# Side-chain edits at an antibody interface with peptidyl-tRNA hydrolase

A loop glutamate, contacted by both variable domains of an antibody Fv, was the most distinctive residue of the site examined on the target, a eukaryotic peptidyl-tRNA hydrolase. All interfaces were generated computationally, and the effects on binding were predicted from them rather than measured.

Target sequence: MAAPGACGSGRLVQYVVVRADLQETLAWPLGAVIAQACHAATAAVHLYYHDSSTRSYLSQLDSMHKVVLEAPDEATLVNLSKILKEENIDHKLWIEQPENIPTCIALKPYPKEDVHKHLKRLKLLK

Starting design: VH: QVQLVQSGAEVKKPGASVKVSCKAFGYTFTSHAIHWVRQAPGQGLEWVGWINPRNGKTNYAQKFQGRVTMTRDTSISTAYMELSRLRSDDTAVYYCARPGDRFSSLGIWGQGTMVTVSS VL: DIQMTQSPSSVSASVGDRVTIACRASESVYRVLNWYQQRPGKAPQLLIYAASNLESGVPSRFSGSGSGTDFTLTINSLQPEDFATYYCQQRRTRPYTFGGGTKLEIK

Predicted structure:
């Protein structure tokens, strides 16, 4: 039995932020760049698996939403992770091995309005 | 067997251009970036740039910007490097290379192409 | 540009010796540091990627260590085929600079 009248049922989105320079500057193959997003997104879901937002997000397997944004470089990505940590926004900063470099951030699933102000300057990855 | 085979030695005069080819064998040509590295006689290695064979995007060291053009022909699995307005200090062996076990490395190298620039 | 400084520029050693070659980056390259061997008249060959990972087919007497700015290549029990020039290369950022090389000569 569904609970009617859930107020402010904002659409849950998992935001993923990928370094644009991995392919464009560092010559990473497209598959390797896509793998970064997969790593980070999977890790974030696992890390926050027991949170109600994550369980709600996963309850709709055929309608999960992700938005993939780009950070232009490493410094932008790392600074974003620092800000998210200071603001207690749950996320995973993926550090790719064996290179030991930051490549991608994935947030826990959130309503867009809860995290938008931290992400609004970033463009979609194209 | 995976390999890169380069075109033969070239002798050029200052001001001319040279185009070196690098043909790939034994793997899907578009799956790996092709880098170009040169070595002047008796000197160390110098990175020139790379090309993504899948989409043709290039990235050059600033030192070569404006003089180097990297292209490829996917129908014959061949990458090219053209260097224009040649100077005597462009005399070097030019290598093409692609990643090895990890894409952050250069594990497969061509045999090198000697380019000599002399008047 | 990230400058890569190798030391020594040359070293003399005997078959069976242990040799250590150093490479220093002018700023952190994390672990994005490769080592290459070049025999006279030949193309370079990759030995180690990401500071310490052995490329397939490279003998286990080669090892690498380090992170950040300071790196070493170690060759245990030198063999006759190891007398060559060794280069480090950073791949953190372009231009992907090489060290000046270390020539390993037979004593």
């Amino acid at each position: 039995m569904a609970a009617p009248g859930a107020c402010g049922s904002g659409r849950l989105v998992q935001y993923v932020v990928v370094r644009a320079d991995l392919q464009e500057t560092l010559a990473w193959p497209l598959g390797a760049v896509i793998a970064q997003a997969c790593h980070a997104a999977t890790a974030a879901v696992h890390l926050y698996y027991h949170d109600s937002s994550t369980r709600s997000y996963l309850s709709q397997l055929d309608s999960m939403h992700k938005v993939v944004l780009e950070a232009p470089d490493e410094a932008t990505l790392v600074n974003l992770s620092k800000i998210l940590k200071e603001e207690n926004i749950d996320h995973k900063l993926w550090i790719e091995q064996p290179e030991n470099i930051p490549t991608c951030i994935a947030l826990k699933p959130y309503p867009k309005e809860d995290v938008h102000k931290h992400l609004k300057r970033l463009k979609l990855l194209k | 067997q995976v390999q890169l085979v380069q075109s033969g030695a070239e002798v050029k005069k200052p001001g001319a251009s040279v185009k070196v080819s690098c043909k790939a064998f034994g793997y899907t040509f578009t799956s790996h970036a092709i880098h170009w590295v040169r070595q002047a006689p008796g000197q160390g290695l110098e990175w020139v740039g790379w090309i993504n064979p899948r989409n043709g995007k290039t990235n050059y060291a600033q030192k070569f910007q404006g003089r180097v053009t990297m292209t490829r022909d996917t129908s014959i699995s061949t990458a090219y490097m053209e260097l224009s307005r040649l100077r005597s200090d462009d005399t070097a062996v030019y290598y093409c290379a692609r990643p090895g076990d990890r894409f952050s490395s250069l594990g497969i190298w061509g045999q090198g192409t000697m380019v000599t620039v002399s008047s | 540009d990230i400058q890569m400084t190798q030391s020594p520029s040359s070293v003399s050693a005997s078959v069976g010796d242990r040799v250590t070659i150093a490479c220093r980056a002018s700023e952190s390259v994390y672990r994005v540091l490769n080592w290459y061997q070049q025999r006279p008249g030949k193309a370079p060959q990759l030995l180690i990627y990401a500071a310490s990972n052995l490329e397939s087919g490279v003998p286990s007497r080669f090892s690498g260590s380090g992170s950040g700015t300071d790196f070493t290549l170690t060759i245990n029990s030198l063999q006759p085929e190891d007398f060559a020039t060794y280069y480090c290369q950073q791949r953190r950022t372009r231009p992907y600079t090489f060290g000046g090389g270390t020539k390993l000569e037979i004593k």

Numbering is sequential along each chain, not by an antibody scheme. Binder residues carry the prefix VH or VL, and unprefixed residues belong to the target. The glutamate, Glu99, lay in a stretch from Glu96 to Pro102. The site also included Glu74 and a helix and loop region from Gln23 to Ala32. Each round applied one edit to the current lead, initially the starting design.

## Round 1: VH N52K

In CDR-H2, lysine replaced VH Asn52, which only grazed Gln23. Predicted affinity rose, and the variant became the current lead. The lysine hydrogen-bonded to the backbone of Gln23 and Trp28 and lay against Ala27, suggesting that its length reached a surface that asparagine could not.

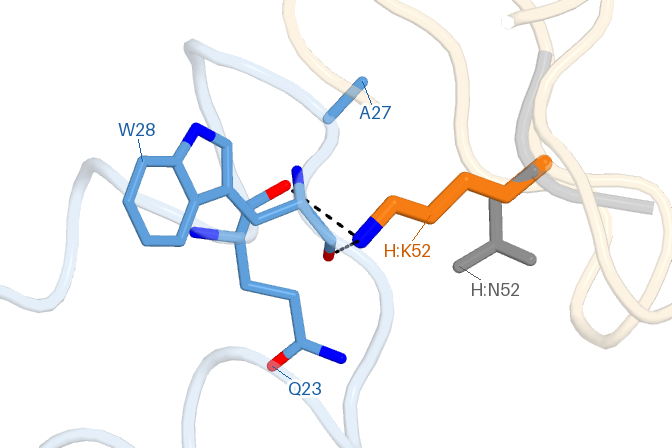
VH N52K is shown with the old side chain in gray, the new one in orange, and target residues Gln23, Ala27 and Trp28 in blue. Each close-up shows one of several predicted models, with close polar atoms joined by dashes; the text counts only contacts that most of the models share.

## Round 2: VL R94M

VL Arg94 in CDR-L3, which rested against Thr25, was changed to methionine. The edit was predicted to be harmless but brought no clear gain, and it was not kept. Methionine made the same contact, which probably depended on the nonpolar part of the side chain more than on charge.

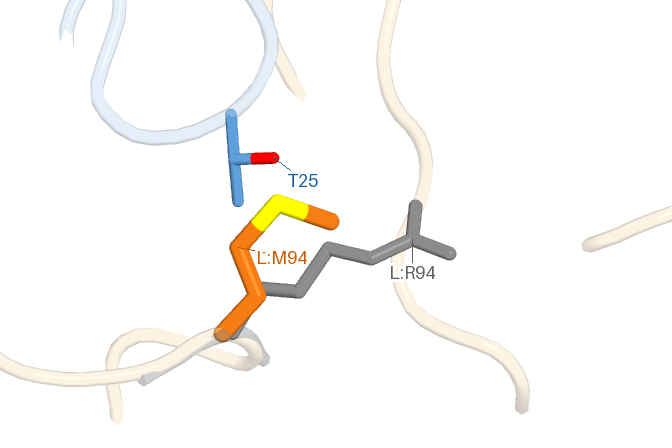
VL R94M is shown beside target Thr25.

## Round 3: VL R31L

Leucine was substituted for VL Arg31 in CDR-L1. The arginine had hydrogen-bonded to the Pro98 backbone, shared a main-chain hydrogen bond with Glu99, and leaned on Glu99 and Asn100. The variant came out behind in the prediction and was dropped. Leucine preserved everything except the bond to Pro98, so the loss of a side-chain donor was the likely cause.

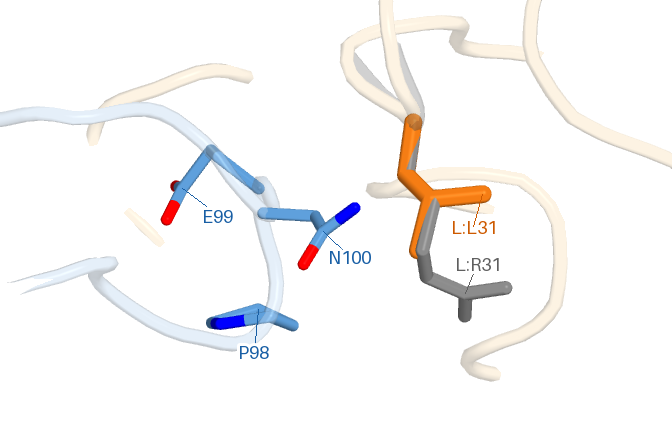
VL R31L appears with target Pro98, Glu99 and Asn100.

## Round 4: VH F103P

VH Phe103 in CDR-H3, nestled against Trp28, Pro29 and Ala32, was replaced by proline. This edit was expected to reduce affinity and was set aside. Proline still met Trp28 and Pro29 but missed Ala32, while neighbouring VH Arg102 lost its hydrogen bond to the Gln97 backbone and its packing against Glu99. The smaller, constrained ring may have both covered less hydrophobic surface and distorted the binder loop.

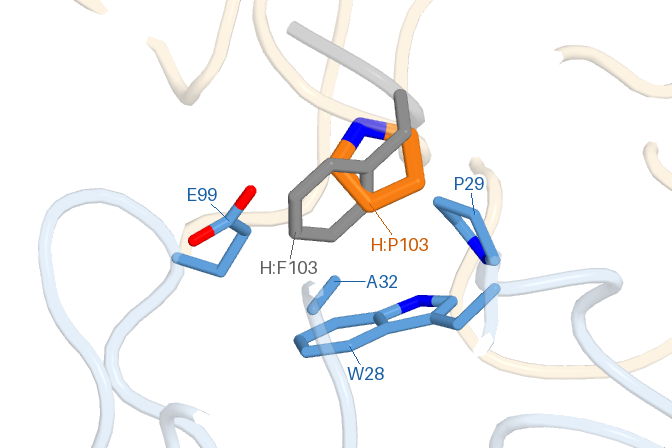
VH F103P is drawn with target Trp28, Pro29, Ala32 and Glu99.

## Round 5: VH F103H

The same phenylalanine, in contact with Trp28, Pro29 and Ala32, was next exchanged for histidine. Predicted affinity fell sharply, and the current lead stood. The complex could not be modelled reliably, leaving the new contacts unknown. A polar imidazole plausibly suited this nonpolar patch less well than either phenylalanine or proline.

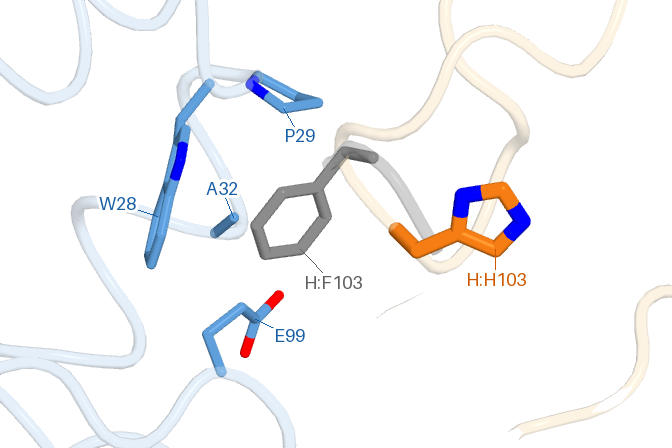
VH F103H appears with target Trp28, Pro29, Ala32 and Glu99.

## Round 6: VH S104K

Lysine took the place of VH Ser104, a CDR-H3 residue that touched Glu99 and hydrogen-bonded to it. The edit was predicted to be very harmful and was discarded. No dependable binding arrangement emerged. Although its charge complemented the glutamate, lysine may have been too long for the space.

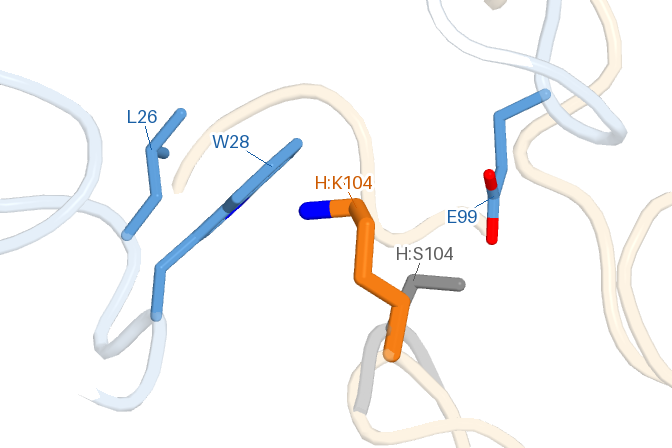
VH S104K is shown with target Leu26, Trp28 and Glu99.

## Round 7: VH W50E

VH Trp50 in CDR-H2 was changed to glutamate. The tryptophan had covered Glu24, Thr25 and Ala27 and hydrogen-bonded to the Thr25 backbone. The variant came out far behind in the prediction and was not retained. Its placement was too uncertain to assign contacts, but removing the broad ring and putting a negative charge near Glu24 could both have contributed.

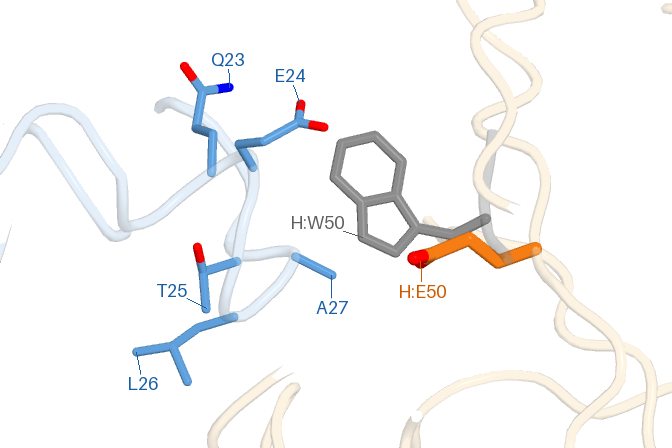
VH W50E is drawn with target residues Gln23 through Ala27.

## Round 8: VH K52M

Methionine replaced VH Lys52, which touched Ala27 and bonded to the backbone of Gln23 and Trp28. Predicted affinity was essentially unchanged, so lysine stayed. Methionine kept only the Ala27 contact. Together with round 1, this suggested that reaching Ala27 mattered more than charge or hydrogen bonding.

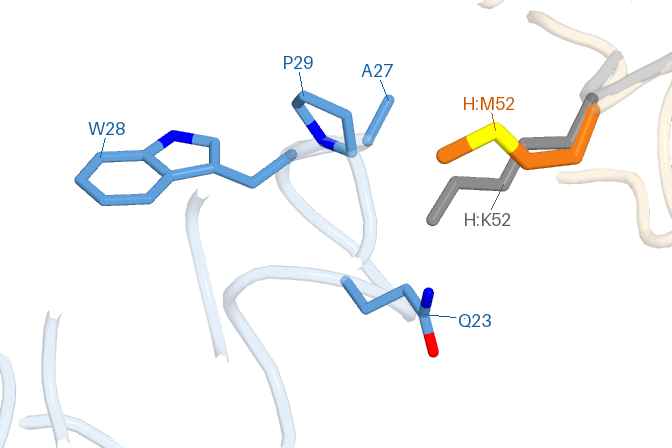
VH K52M appears with target Gln23, Ala27, Trp28 and Pro29.

## Round 9: VH R102Y

In CDR-H3, VH Arg102 was exchanged for tyrosine. The arginine had formed salt bridges with Glu96 and Glu99, hydrogen-bonded to the Gln97 backbone, and lain along Pro98 and Glu99. The edit was expected to reduce affinity greatly, and arginine remained. Modelling gave no trustworthy complex, but a neutral tyrosine could not form those salt bridges, which probably accounted for much of the loss.

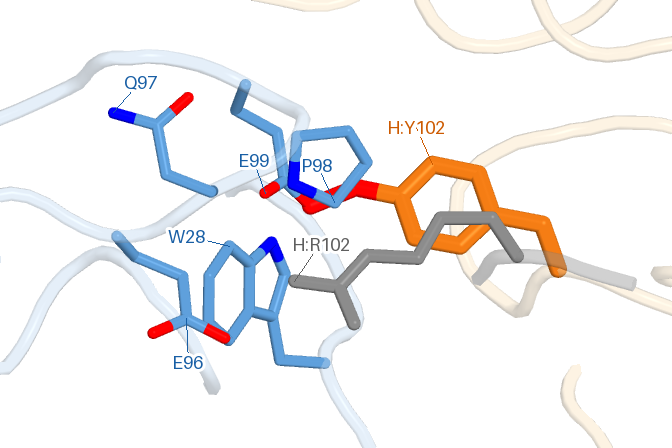
VH R102Y is shown with target Trp28 and Glu96 through Glu99.

## Round 10: VL V32K

VL Val32 in CDR-L1, which sat against Glu99, became lysine. Predicted affinity dropped steeply, and the edit was rejected. The new contacts could not be established. As in round 6, a long cation may have crowded the surroundings of Glu99, which was already paired with VH Arg102.

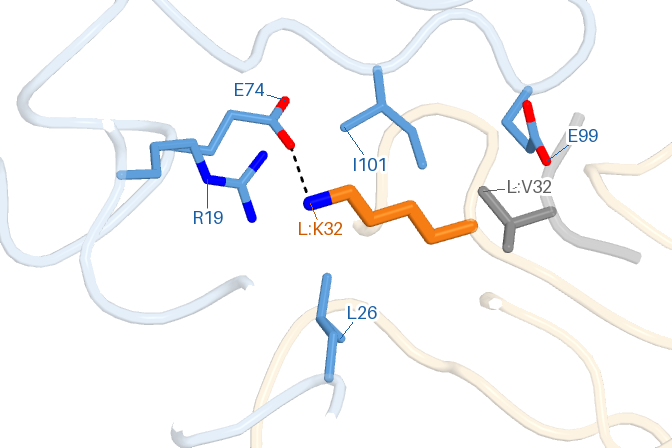
VL V32K is drawn with target Arg19, Leu26, Glu74, Glu99 and Ile101.

## Round 11: VH W50L

Leucine replaced VH Trp50, the residue spanning Glu24, Thr25 and Ala27 and bonded to the Thr25 backbone. This was predicted to be highly harmful, so tryptophan was retained. Leucine reached only Ala27. VH Lys52 traded its hydrogen bond to the Trp28 backbone for one to the Glu24 backbone, and VH Asn59 lost its own bond there. Since neither a charged nor an aliphatic residue could substitute, the indole's breadth and hydrogen-bond donor seemed the likely requirements.

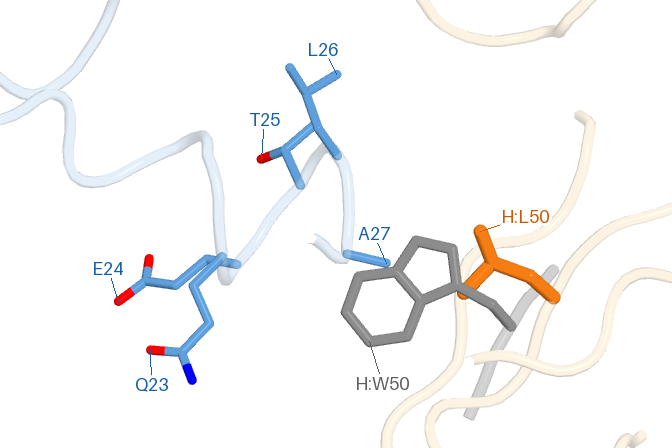
VH W50L appears with target residues Gln23 through Ala27.

## Round 12: VL R91S

VL Arg91 in CDR-L3, hydrogen-bonded to the Leu26 backbone, was shortened to serine. The variant came out about level in the prediction and was not adopted. Serine scarcely reached Leu26, VH Phe103 lost contact with Trp28, and VL Tyr96 no longer bonded to the Thr25 backbone. That these losses had so little effect hinted that the arginine carried an offsetting cost.

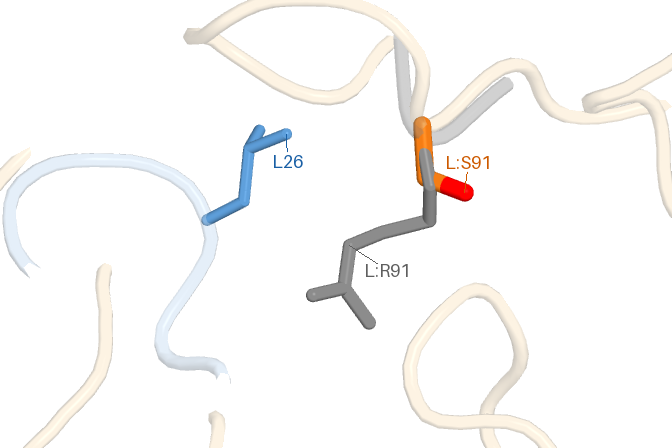
VL R91S is shown beside target Leu26.

## Round 13: VL R92L

Leucine was substituted for VL Arg92, the CDR-L3 residue that formed a salt bridge with Glu74. A large fall in predicted affinity followed, leaving the current lead unchanged. Leucine made only glancing contact with Leu26, Glu74 and Ile101, apparently too little to compensate for the lost charge pair.

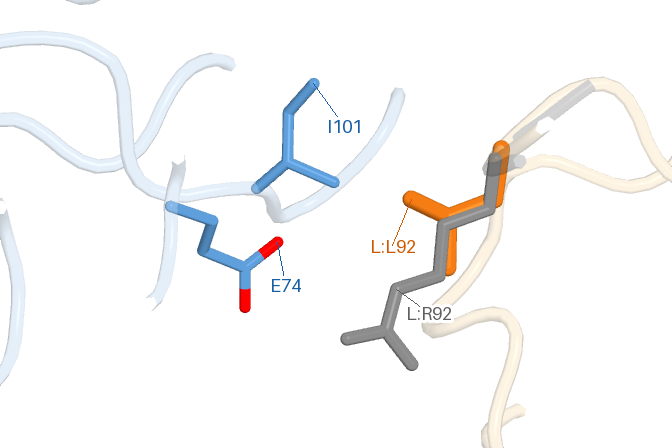
VL R92L is drawn with target Glu74 and Ile101.

## Round 14: VL R91G

VL Arg91, still bonded to the Leu26 backbone, was changed to glycine. The edit was expected to enhance affinity and joined VH N52K in the current lead. Glycine merely brushed Leu26, VH Ser104 lost its hydrogen bond and packing with Glu99, and VL Tyr96 lost its bond to the Thr25 backbone. These contacts did not explain the gain. Because serine had brought no benefit, glycine's backbone freedom or complete lack of a side chain may have mattered.

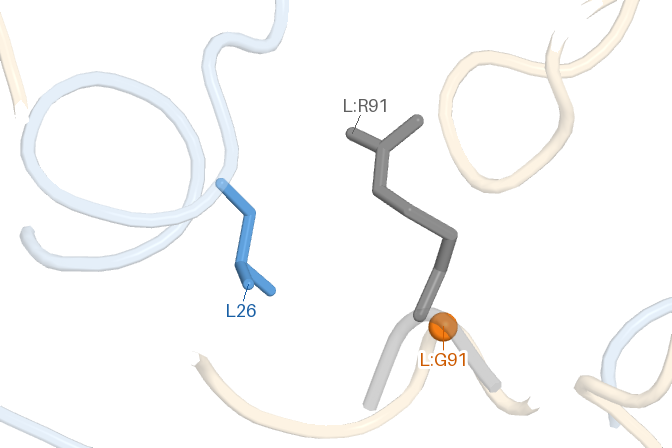
VL R91G appears beside target Leu26.

## Round 15: VL R94M

With VL Gly91 now present, methionine again replaced VL Arg94, which lay against Thr25. This time the edit was predicted to be helpful, and it was carried forward. Methionine contacted Leu26 as well as Thr25, although hydrogen bonds from VH Lys52 to the Trp28 backbone and from VH Asn59 to the Glu24 backbone disappeared. Only VL R91G distinguished this background from that of round 2, so removing that arginine may have opened Leu26 to hydrophobic packing.

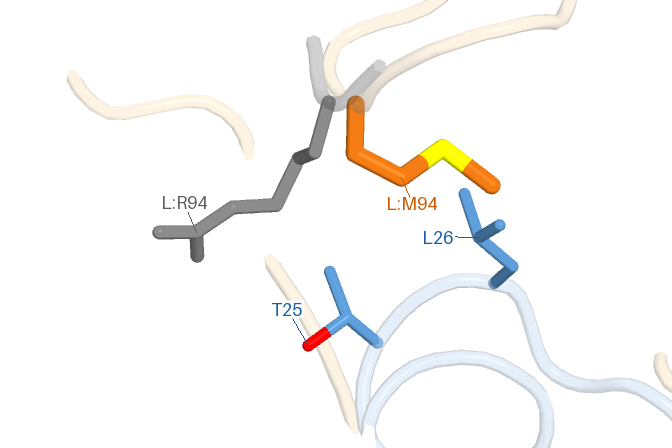
VL R94M is shown with target Thr25 and Leu26.

## VH N52K, VL R91G and VL R94M combined

The best design of the series carried these three edits and came out far ahead of the starting design in the prediction, with a confidently modelled interface.

Final design: VH: QVQLVQSGAEVKKPGASVKVSCKAFGYTFTSHAIHWVRQAPGQGLEWVGWIKPRNGKTNYAQKFQGRVTMTRDTSISTAYMELSRLRSDDTAVYYCARPGDRFSSLGIWGQGTMVTVSS VL: DIQMTQSPSSVSASVGDRVTIACRASESVYRVLNWYQQRPGKAPQLLIYAASNLESGVPSRFSGSGSGTDFTLTINSLQPEDFATYYCQQGRTMPYTFGGGTKLEIK

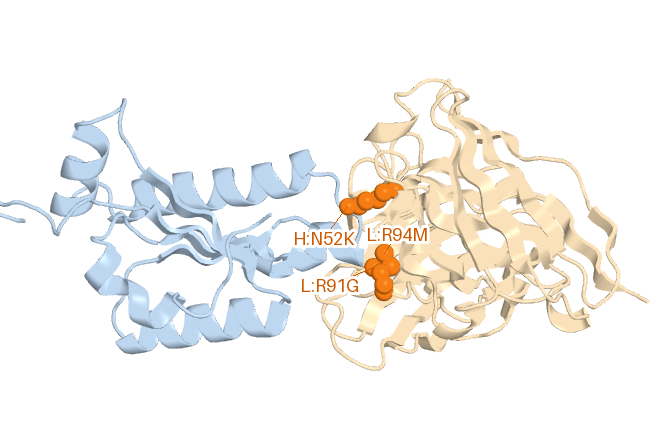
The whole final complex is shown with the target in pale blue, the binder in pale orange, and side chains that differ from the start as orange spheres.

Against the acidic part of the site, the predictions favored arginines with specific partners: VH Arg102 with Glu96 and Glu99, VL Arg92 with Glu74, and VL Arg31 with the Pro98 backbone. VL Tyr30 and VL Ala50 also contacted this region but were never varied. Across Gln23 to Ala32, the preference was for large aromatics, VH Trp50 over Glu24, Thr25 and Ala27 and VH Phe103 over Trp28, Pro29 and Ala32. A long side chain at VH 52, either lysine or methionine, suited Ala27. Glycine was favored at VL 91, and alongside it methionine at VL 94, against Thr25 and Leu26.

The predictions disfavored smaller or more polar replacements for VH Trp50 and VH Phe103, neutral replacements for the three partnered arginines, and lysine in place of the compact VH Ser104 or VL Val32. Positive charge appeared to benefit predicted affinity only where the side chain had both a partner and room to fit.